Our target is a restriction endonuclease domain-containing protein from Heliobacteriaceae: MGLHRGRVHSMLEQAKEQGRKVYVYFADGDVKRFQIVDLTPTIAYGIRDDILDPTIQPIPTQKITAVEWV

Our starting binder is an antibody Fv: VH: EVQLLESGGGLVQPGGSLRLSCAASGFTFDDGFASWVRQAPGKGLEWVSSINLERGPTYYADSVKGRFTISRDNSKNTLYLQMNSLRAEDTAVYYCARDYSSETQFYFYMDVWGQGTTVTVSS VL: QAVLTQPASLSASPGASASLTCTLRSGIDVGRTFIYWYQQKPGSPPQYLLRYALDSFKQQGSGVPSRFSGSKDASANAGILLISGLQSEDEADYYCMIMANGIIVFGGGTKLTVL

The two are predicted to dock like this:
């Protein structure tokens, strides 16, 4: 895990603790807006807050390339 | 104090049209979701339509798709519901509702409701 | 099969507890779903009470007493609204609501009578 992965995990942890929304960037070029409700070393659990479907989604952290504040 | 006020209800014949308005005060219509929910006399709540106020995607119940259009004017702090091809089953009290977000949260939940405006569709 | 099923009525004594259920149809997992609860008194608009997804991810409506709480019964695939210390003003209609796949669905409502 490089510095880039440490930054991703740190931002996910902050997003969970602060209840702040993030854009999550994926390796396939996709981007989605989430609120992070739980986090393990390998999985982030998020909800989409910009569509009418707040189902809790498990997101393998290895698929995440970047995280930015909304 | 945050408030929503609906207007534009009335008596209309089947096939007619009405435009409902929902004016917001004490907050701005600029993020989160806003919705129209109706209640026929003596019946339960029925969702009609929602809009994402930030990005604009709209959502409709199957019973109103193609007939109703939700929109907003953020400069006037007002939500609209354009209702066309009205039917007797559209008779209801129409509420507007939105999530009242804190600075860190705008999950869709209808925590602020107006008092409603009555639409009667009758010959 | 209705998306949400609520009992039509429920009675309980003042000071007791009432447990209001909201059962999701098969194919919708209560474990991954926010359950929203609303109270409505005659002649008034609905009022938001609370939402519940997890103990760590729930929210009480502004001014809603702590005697109102949400939970889930995973084995019944149901959301639960618990009202403890029942008071006469708790007599009302209670609706659960979910949103999924771009739609919002309300339950049929439960009329709570406090006797």
């Amino acid at each position: 895990m490089g510095l880039h992965r440490g930054r991703v995990h740190s931002m996910l942890e902050q997003a969970k603790e602060q209840g702040r929304k993030v854009y999550v960037y994926f390796a396939d070029g996709d981007v989605k807006r989430f609120q992070i409700v739980d986090l393990t070393p390998t999985i982030a659990y998020g909800i989409r807050d910009d569509i009418l479907d707040p189902t809790i989604q498990p997101i393998p952290t290895q698929k995440i390339t970047a995280v930015e504040w909304v | 104090e945050v408030q929503l006020l609906e207007s534009g209800g009335g008596l209309v014949q089947p096939g007619g049209s009405l435009r409902l308005s929902c004016a917001a005060s004490g907050f701005t219509f600029d993020d989160g979701f806003a919705s129209w929910v109706r209640q026929a006399p003596g019946k339960g709540l029925e969702w009609v339509s929602s809009i994402n106020l930030e990005r604009g995607p709209t959502y409709y119940a199957d019973s109103v798709k193609g007939r109703f259009t939700i929109s907003r004017d953020n400069s006037k702090n007002t939500l609209y519901l354009q209702m066309n091809s009205l039917r007797a089953e559209d008779t209801a009290v129409y509420y507007c509702a939105r999530d009242y977000s804190s600075e860190t949260q705008f999950y869709f939940y209808m925590d602020v409701w107006g008092q409603g405006t009555t639409v009667t569709v009758s010959s | 099969q209705a998306v949400l099923t609520q009992p039509a009525s429920l009675s309980a004594s003042p000071g007791a507890s009432a447990s209001l259920t909201c059962t999701l149809r098969s194919g919708i997992d209560v474990g991954r779903t926010f359950i929203y609860w609303y109270q409505q008194k005659p002649g008034s608009p609905p009022q938001y009470l609370l939402r519940y997804a997890l103990d760590s991810f729930k929210q009480q409506g502004s001014g809603v007493p702590s005697r109102f709480s949400g939970s889930k019964d995973a084995s019944a695939n149901a959301g639960i609204l618990l009202i403890s210390g029942l008071q006469s003003e708790d007599e009302a209609d209670y609706y659960c609501m979910i949103m999924a796949n771009g739609i919002i669905v309300f339950g049929g409502g439960t009329k709570l009578t406090v006797l």

The site centres on a target loop from Arg48 to Ile56, where aspartates mix with nonpolar Ile51, Leu52 and Pro54. Strands supply Arg33, Gln35, Val37 and Ile47, and another loop supplies Lys21.

Binder residues are marked heavy or light, and all others belong to the target. Numbering is sequential along each chain. Every structure and outcome here comes from computational prediction, with nothing measured.

## Trial 1: heavy 59, light 103

With heavy Y59I and light I103T in place, predicted binding falls sharply. In the starting design, heavy Tyr59 in CDR-H2 rests against target Leu52, which light Ile103 in CDR-L3 just grazes. The variant cannot be placed reliably. A smaller side chain and a more polar one may leave that leucine poorly covered, though we cannot separate their effects.

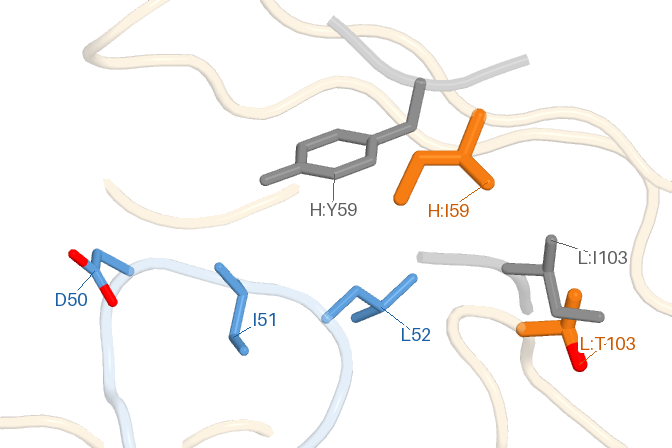
Heavy Y59I and light I103T beside target Asp50, Ile51 and Leu52, with old side chains gray, new ones orange and target residues blue. In every panel, a dashed line is a polar contact in that particular model; only those that persist from model to model count as bonds in the text.

## Trial 2: light 32 and 99

Light R32S with light M99N likely makes a far looser binder than the current lead, by prediction. Light Arg32 in CDR-L1 lies against Thr55 and hydrogen-bonds to the Ile56 backbone, while light Met99 in CDR-L3 covers Pro54. No dependable complex emerges afterwards, perhaps because short polar side chains cannot supply that packing.

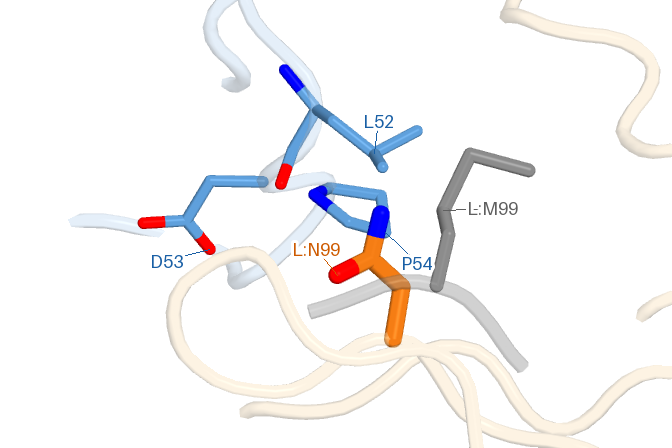
Light M99N with target Leu52, Asp53 and Pro54.

## Trial 3: heavy 105 and 106

The binder with heavy Q105Y and F106Y is a predicted hit comparable to the current lead. In CDR-H3, heavy 105 trades a faint touch on Lys21 for faint touches on Gly19 and Gln35. Heavy 106 leaves Asp49 and only brushes Gln35. Gains elsewhere, including a salt bridge from heavy Asp31 to Lys21, may offset losses along the target loop. We keep the starting design.

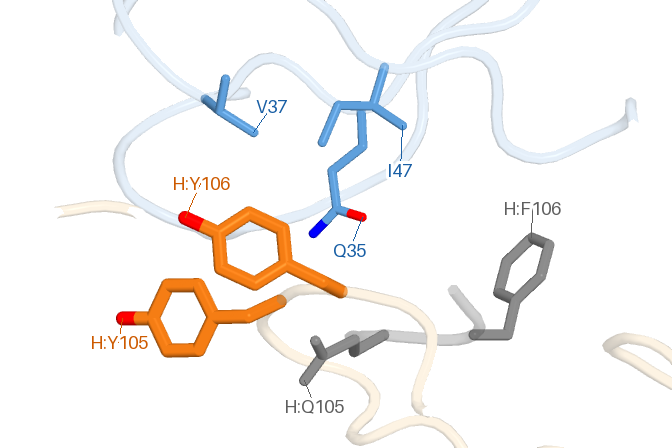
Heavy Q105Y and F106Y near target Gln35, Val37 and Ile47, with the old binder overlaid on the new pose.

## Trial 4: heavy 105, light 101

With heavy Q105Y and light N101G, computed binding stays level, so neither is kept. The tyrosine again skims Gly19 and Gln35. Light Gly101 retains the hydrogen bond to Asp53, which makes sense because that bond uses the binder's backbone.

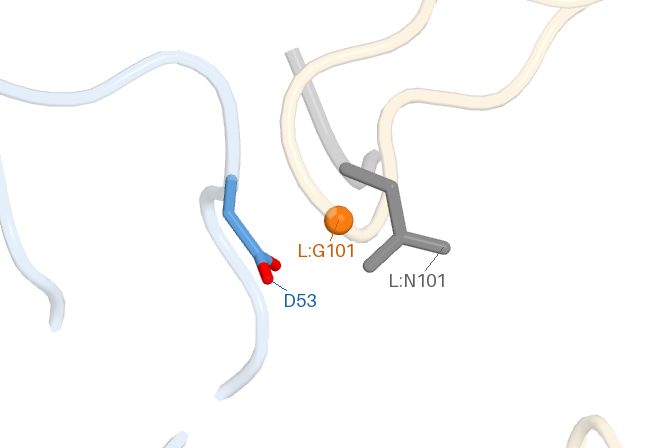
Light N101G with target Asp53.

## Trial 5: heavy 107, light 54

Heavy Y107I with light L54G is expected to bind neither tighter nor looser, and the current lead stands. Heavy 107 gives up packing against Asp49 for a glancing contact with Gln35, and light 54 in CDR-L2 loses its slight touch on Ile56. Among other shifts, light Phe34 and light Phe57 now meet Ile56, which may compensate.

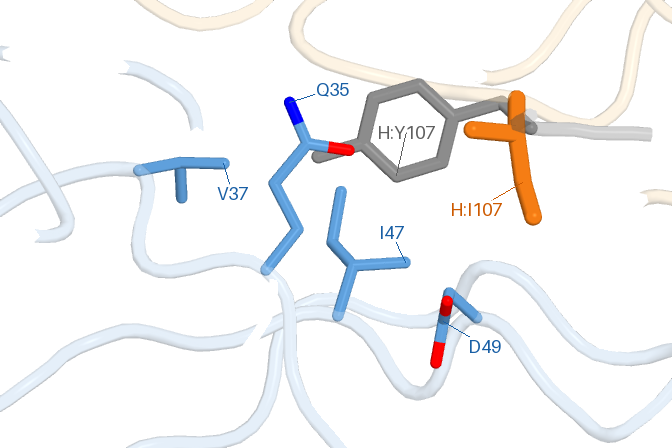
Heavy Y107I with target Gln35, Val37, Ile47 and Asp49.

## Trial 6: heavy 33 and 106

The binder with heavy F33R and F106T is a far weaker predicted hit than the current lead. Heavy Phe33 in CDR-H1 spans Asp50, Ile51 and Leu52, and heavy Phe106 leans on Asp49. Without these rings, the binder's placement is uncertain. Arginine might seem suited to an acidic loop, but the pair's result suggests that charge cannot replace this aromatic packing.

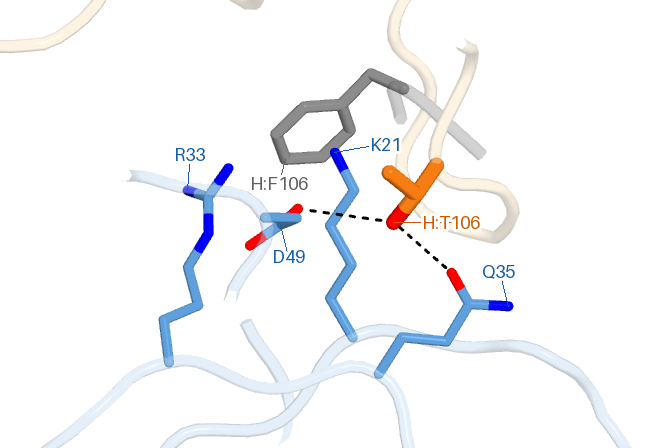
Heavy F106T with target Lys21, Arg33, Gln35 and Asp49.

## Trial 7: heavy 103

With heavy E103P in place, predicted binding rises, and this becomes the current lead. The glutamate has no stable target contact, and proline only grazes Lys21. Elsewhere, light Phe34 gains packing against Ile56, while heavy Arg55 comes near the like-charged Arg33. These contacts do not clearly explain the gain. Proline may stiffen CDR-H3, or shedding a negative charge may help near an acidic site.

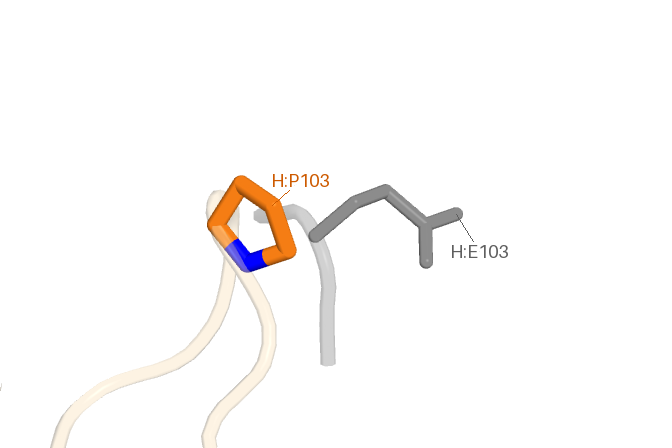
Heavy E103P, with the old binder overlaid on the new pose and no target residue near enough to draw.

## Trial 8: heavy 108, light 101

Heavy F108L with light N101K likely makes a tighter binder in the model, and both carry forward. In the current lead, heavy Phe108 lies against Asp49, whereas leucine reaches Pro54 too. Light Lys101 keeps the backbone bond to Asp53. New backbone hydrogen bonds join heavy Gln105 to Lys21 and heavy Tyr107 to Asp49.

The smaller leucine may let CDR-H3 settle closer, and lysine may suit the nearby aspartates, but neither substitution can take the credit alone.

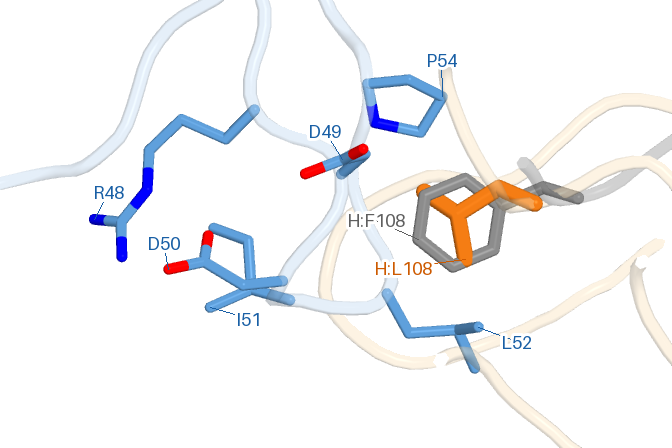
Heavy F108L beside target Arg48 through Leu52 and Pro54.

## Trial 9: light 100

The binder with light A100T is a comparable predicted hit, so the current lead stays. Alanine and threonine both just skim Leu52, Asp53 and Thr55, and the added hydroxyl finds no evident partner. Heavy Phe106 loses its packing against Gln35 at no apparent cost.

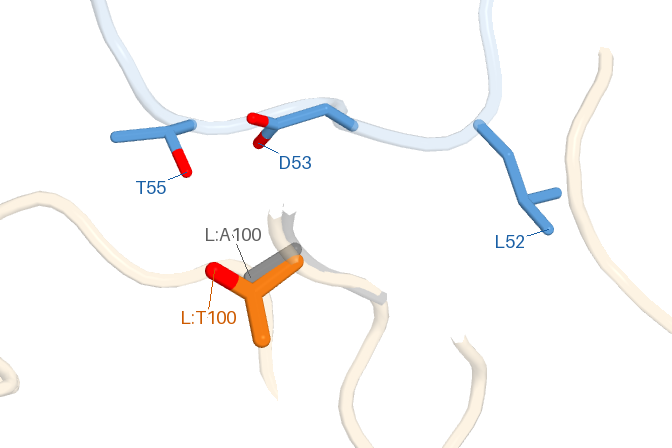
Light A100T with target Leu52, Asp53 and Thr55.

## Trial 10: heavy 104, light 53

With heavy T104Y and light A53L, modelled binding rises, and both join the current lead. Light Ala53 in CDR-L2 scarcely reaches Ile56, but leucine nestles against both Ile47 and Ile56. Light Arg32 also gains packing against Ile56. Heavy 104 goes from brushing Gly19 to having no lasting contact. Filling the nonpolar patch is the likelier explanation, although the leucine is not tested alone.

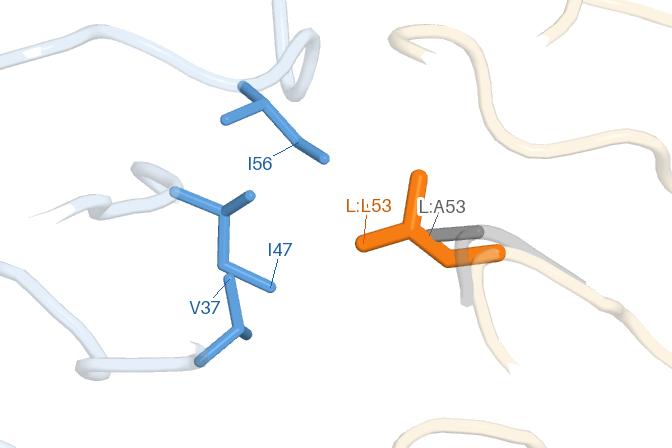
Light A53L with target Val37, Ile47 and Ile56.

## Trial 11: heavy 108

Heavy L108W is predicted to make a looser binder than the current lead. Leucine fits against Asp49 and Pro54, while tryptophan holds no consistent contact, and the backbone bond from heavy Tyr107 to Asp49 disappears. The indole is probably too bulky to sit here without disturbing its neighbour.

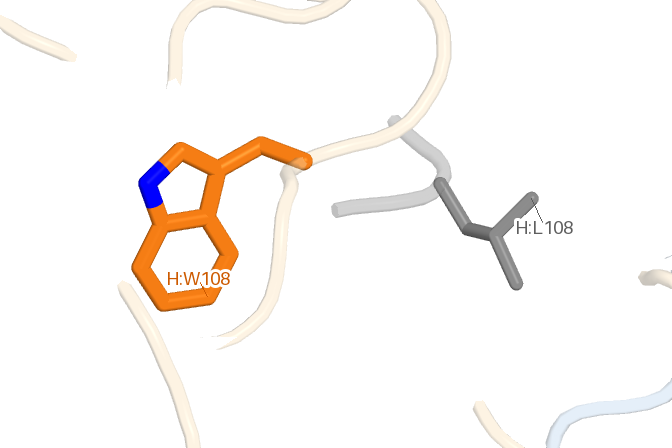
Heavy L108W, with the old binder overlaid on the new pose and no target residue within drawing range.

## Trial 12: heavy 105, light 100

The binder with heavy Q105Y and light A100T is computed to be a comparable hit, and neither substitution is kept. Heavy Tyr105 preserves the backbone bond to Lys21 and adds packing against Gly19 and Arg20. Light Thr100 again only skims the target loop. Extra contact, then, need not improve a prediction.

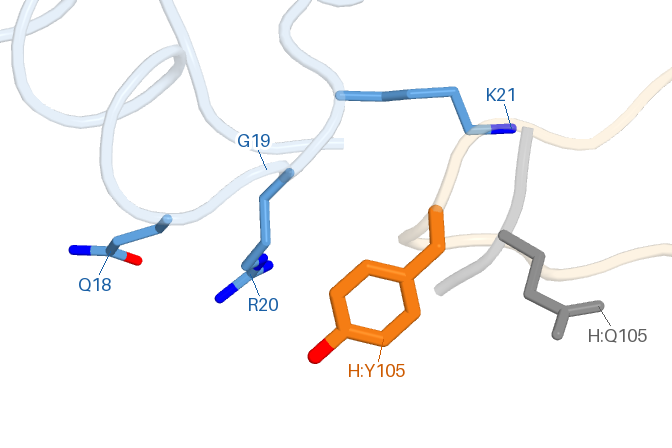
Heavy Q105Y with target Gln18, Gly19, Arg20 and Lys21.

## Trial 13: heavy 106 and 108

With heavy F106W and L108Y, predicted binding falls steeply. Heavy Phe106 by now bridges Gln35, Ile47, Arg48, Asp49 and Pro54, whereas tryptophan meets only the strand residues Gln35, Val37 and Ile47. Heavy Tyr108 hydrogen-bonds to the Asp49 and Asp50 backbones but leaves Pro54.

Despite new contacts with Tyr23 and Arg33, the binder loses heavy Trp47's packing against Leu52, along with backbone bonds at heavy Tyr107 and light Arg32. The larger rings seem to unseat the target loop.

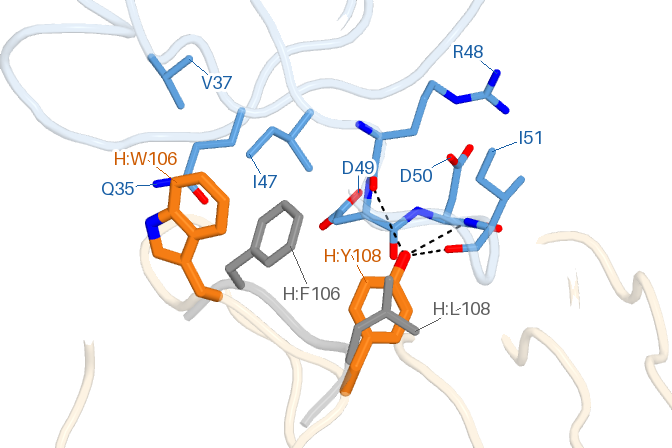
Heavy F106W and L108Y with target Gln35, Val37 and Ile47 through Ile51.

## Trial 14: light 32 and 101

Light R32W with light K101T is expected to make a looser binder than the current lead. Tryptophan lies against Tyr45, Ile56 and Pro58 and keeps the backbone-to-backbone bond with Ile56, but arginine's additional bond to that backbone goes. Light Thr101 still bonds to Asp53. The missing bond could be responsible, as could the loss of positive charge at either position.

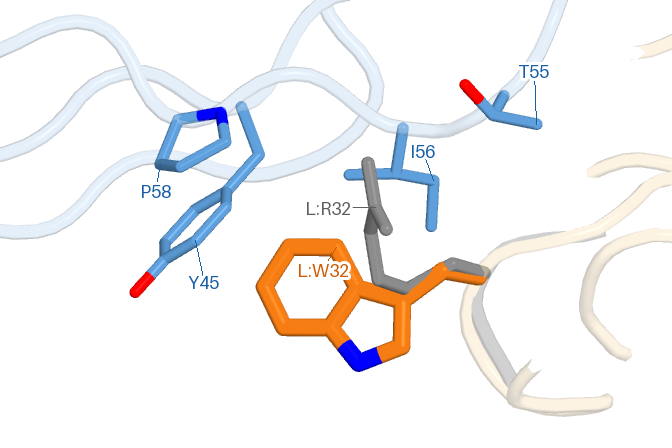
Light R32W with target Tyr45, Thr55, Ile56 and Pro58.

## Trial 15: light 53 and 54

The binder with light L53P and L54I is a much weaker hit in the model. Proline abandons Ile47 and Ile56, and light 54 switches from Val37 to Ile56. Heavy Leu108 also loses Asp49 and Pro54, and heavy Tyr107 its backbone bond. Proline or the beta-branched isoleucine may reshape CDR-L2 enough to shift the wider interface.

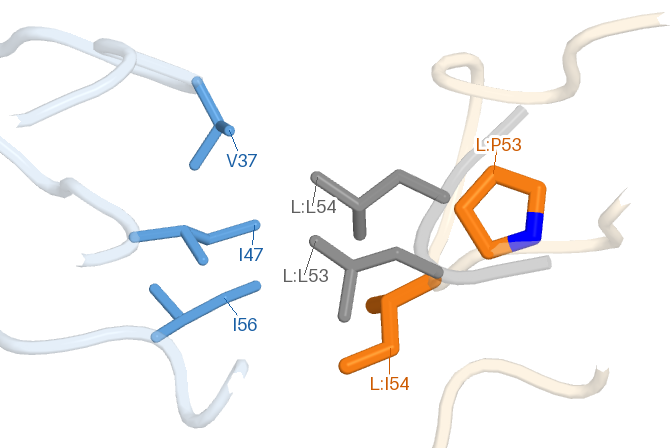
Light L53P and L54I with target Val37, Ile47 and Ile56.

## Trial 16: heavy 59 and 103

With heavy Y59W and P103Q, expected binding stays level, and the current lead remains. Tryptophan gives up tyrosine's hydrogen bond to the Leu52 backbone but covers Ile51 as well as Leu52, possibly an even exchange. Glutamine grazes Lys21 just as proline does, hinting that the earlier gain at heavy 103 owes more to removing glutamate than to rigidity.

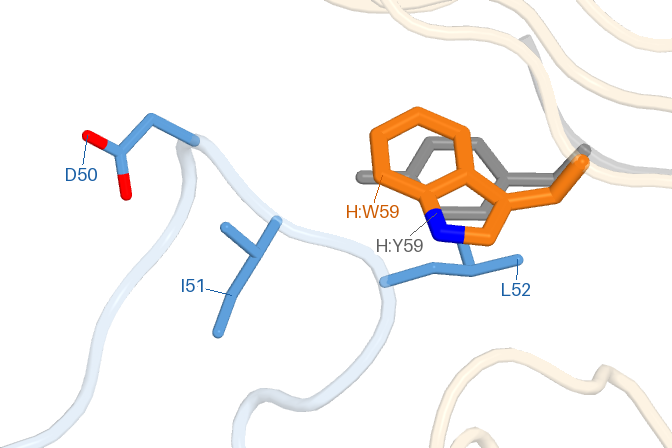
Heavy Y59W with target Asp50, Ile51 and Leu52.

## Trial 17: light 54

Light L54F likely loosens binding relative to the current lead, according to the prediction. Both side chains rest against Val37, so the contacts do not explain the drop. A rigid ring may simply fit less comfortably.

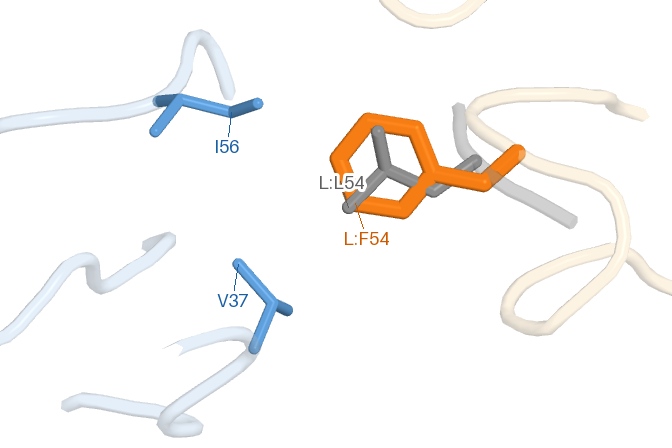
Light L54F with target Val37 and Ile56.

## Trial 18: heavy 107, light 99

The binder with heavy Y107F and light M99Q is a weaker predicted hit than the current lead. Heavy 107 loses both its packing and its backbone bond with Asp49, although heavy Ser102 gains a backbone bond to Lys21. Light Gln99 still meets Pro54, but offers a polar amide to a nonpolar ring. Either substitution could account for the decline.

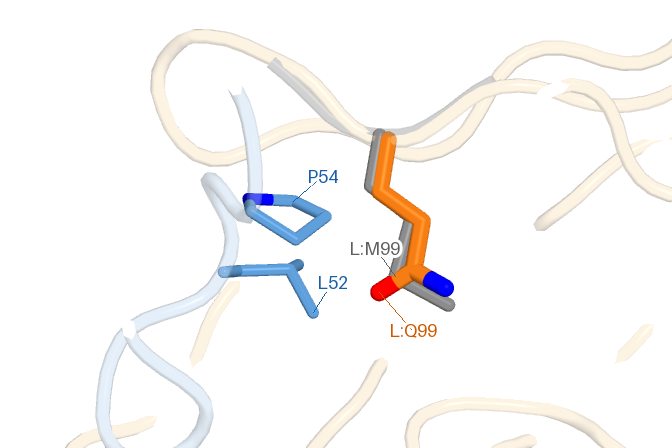
Light M99Q with target Leu52 and Pro54.

## The resulting design

The best design carries heavy E103P, T104Y and F108L with light A53L and N101K. Its interface is confidently modelled, and its predicted binding is far better than at the start.

Its sequence is: VH: EVQLLESGGGLVQPGGSLRLSCAASGFTFDDGFASWVRQAPGKGLEWVSSINLERGPTYYADSVKGRFTISRDNSKNTLYLQMNSLRAEDTAVYYCARDYSSPYQFYLYMDVWGQGTTVTVSS VL: QAVLTQPASLSASPGASASLTCTLRSGIDVGRTFIYWYQQKPGSPPQYLLRYLLDSFKQQGSGVPSRFSGSKDASANAGILLISGLQSEDEADYYCMIMAKGIIVFGGGTKLTVL

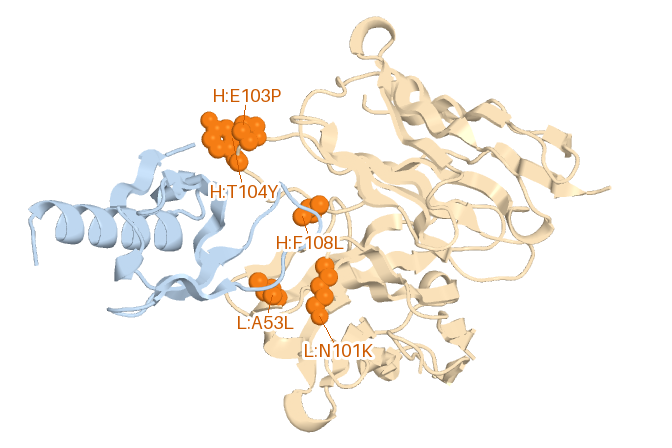
The whole final complex, with the target pale blue, the binder pale orange and side chains that differ from the start as orange spheres.

So what does this target want? The predictions favor nonpolar cover for its loop, despite the aspartates. Heavy Phe33, heavy Trp47, light Ile104 and an aromatic at heavy 59 surround Leu52. Heavy Phe106 and heavy Leu108 span Asp49 and Pro54, supported by heavy Tyr107 and light Met99. Light Leu53, light Leu54, light Phe34 and light Phe57 cover the patch formed by Val37, Ile47 and Ile56.

They also favor keeping the polar anchors: heavy Asn52 to Asp50, heavy Glu54 to Arg33, heavy Tyr107 to Asp49, light Gly102 to Leu52 and light Arg32 to Ile56. Heavy 105 and light 101 bond through their backbones and allow more variety, while heavy 103 appears to prefer an uncharged residue.

The predictions argue against tryptophan at heavy 108 and phenylalanine at light 54. Less certainly, since these substitutions come in pairs, they warn against proline at light 53, polar residues at light 99, replacing light Arg32, enlarging heavy 106 and 108 together, and removing the rings at heavy 33 or 59.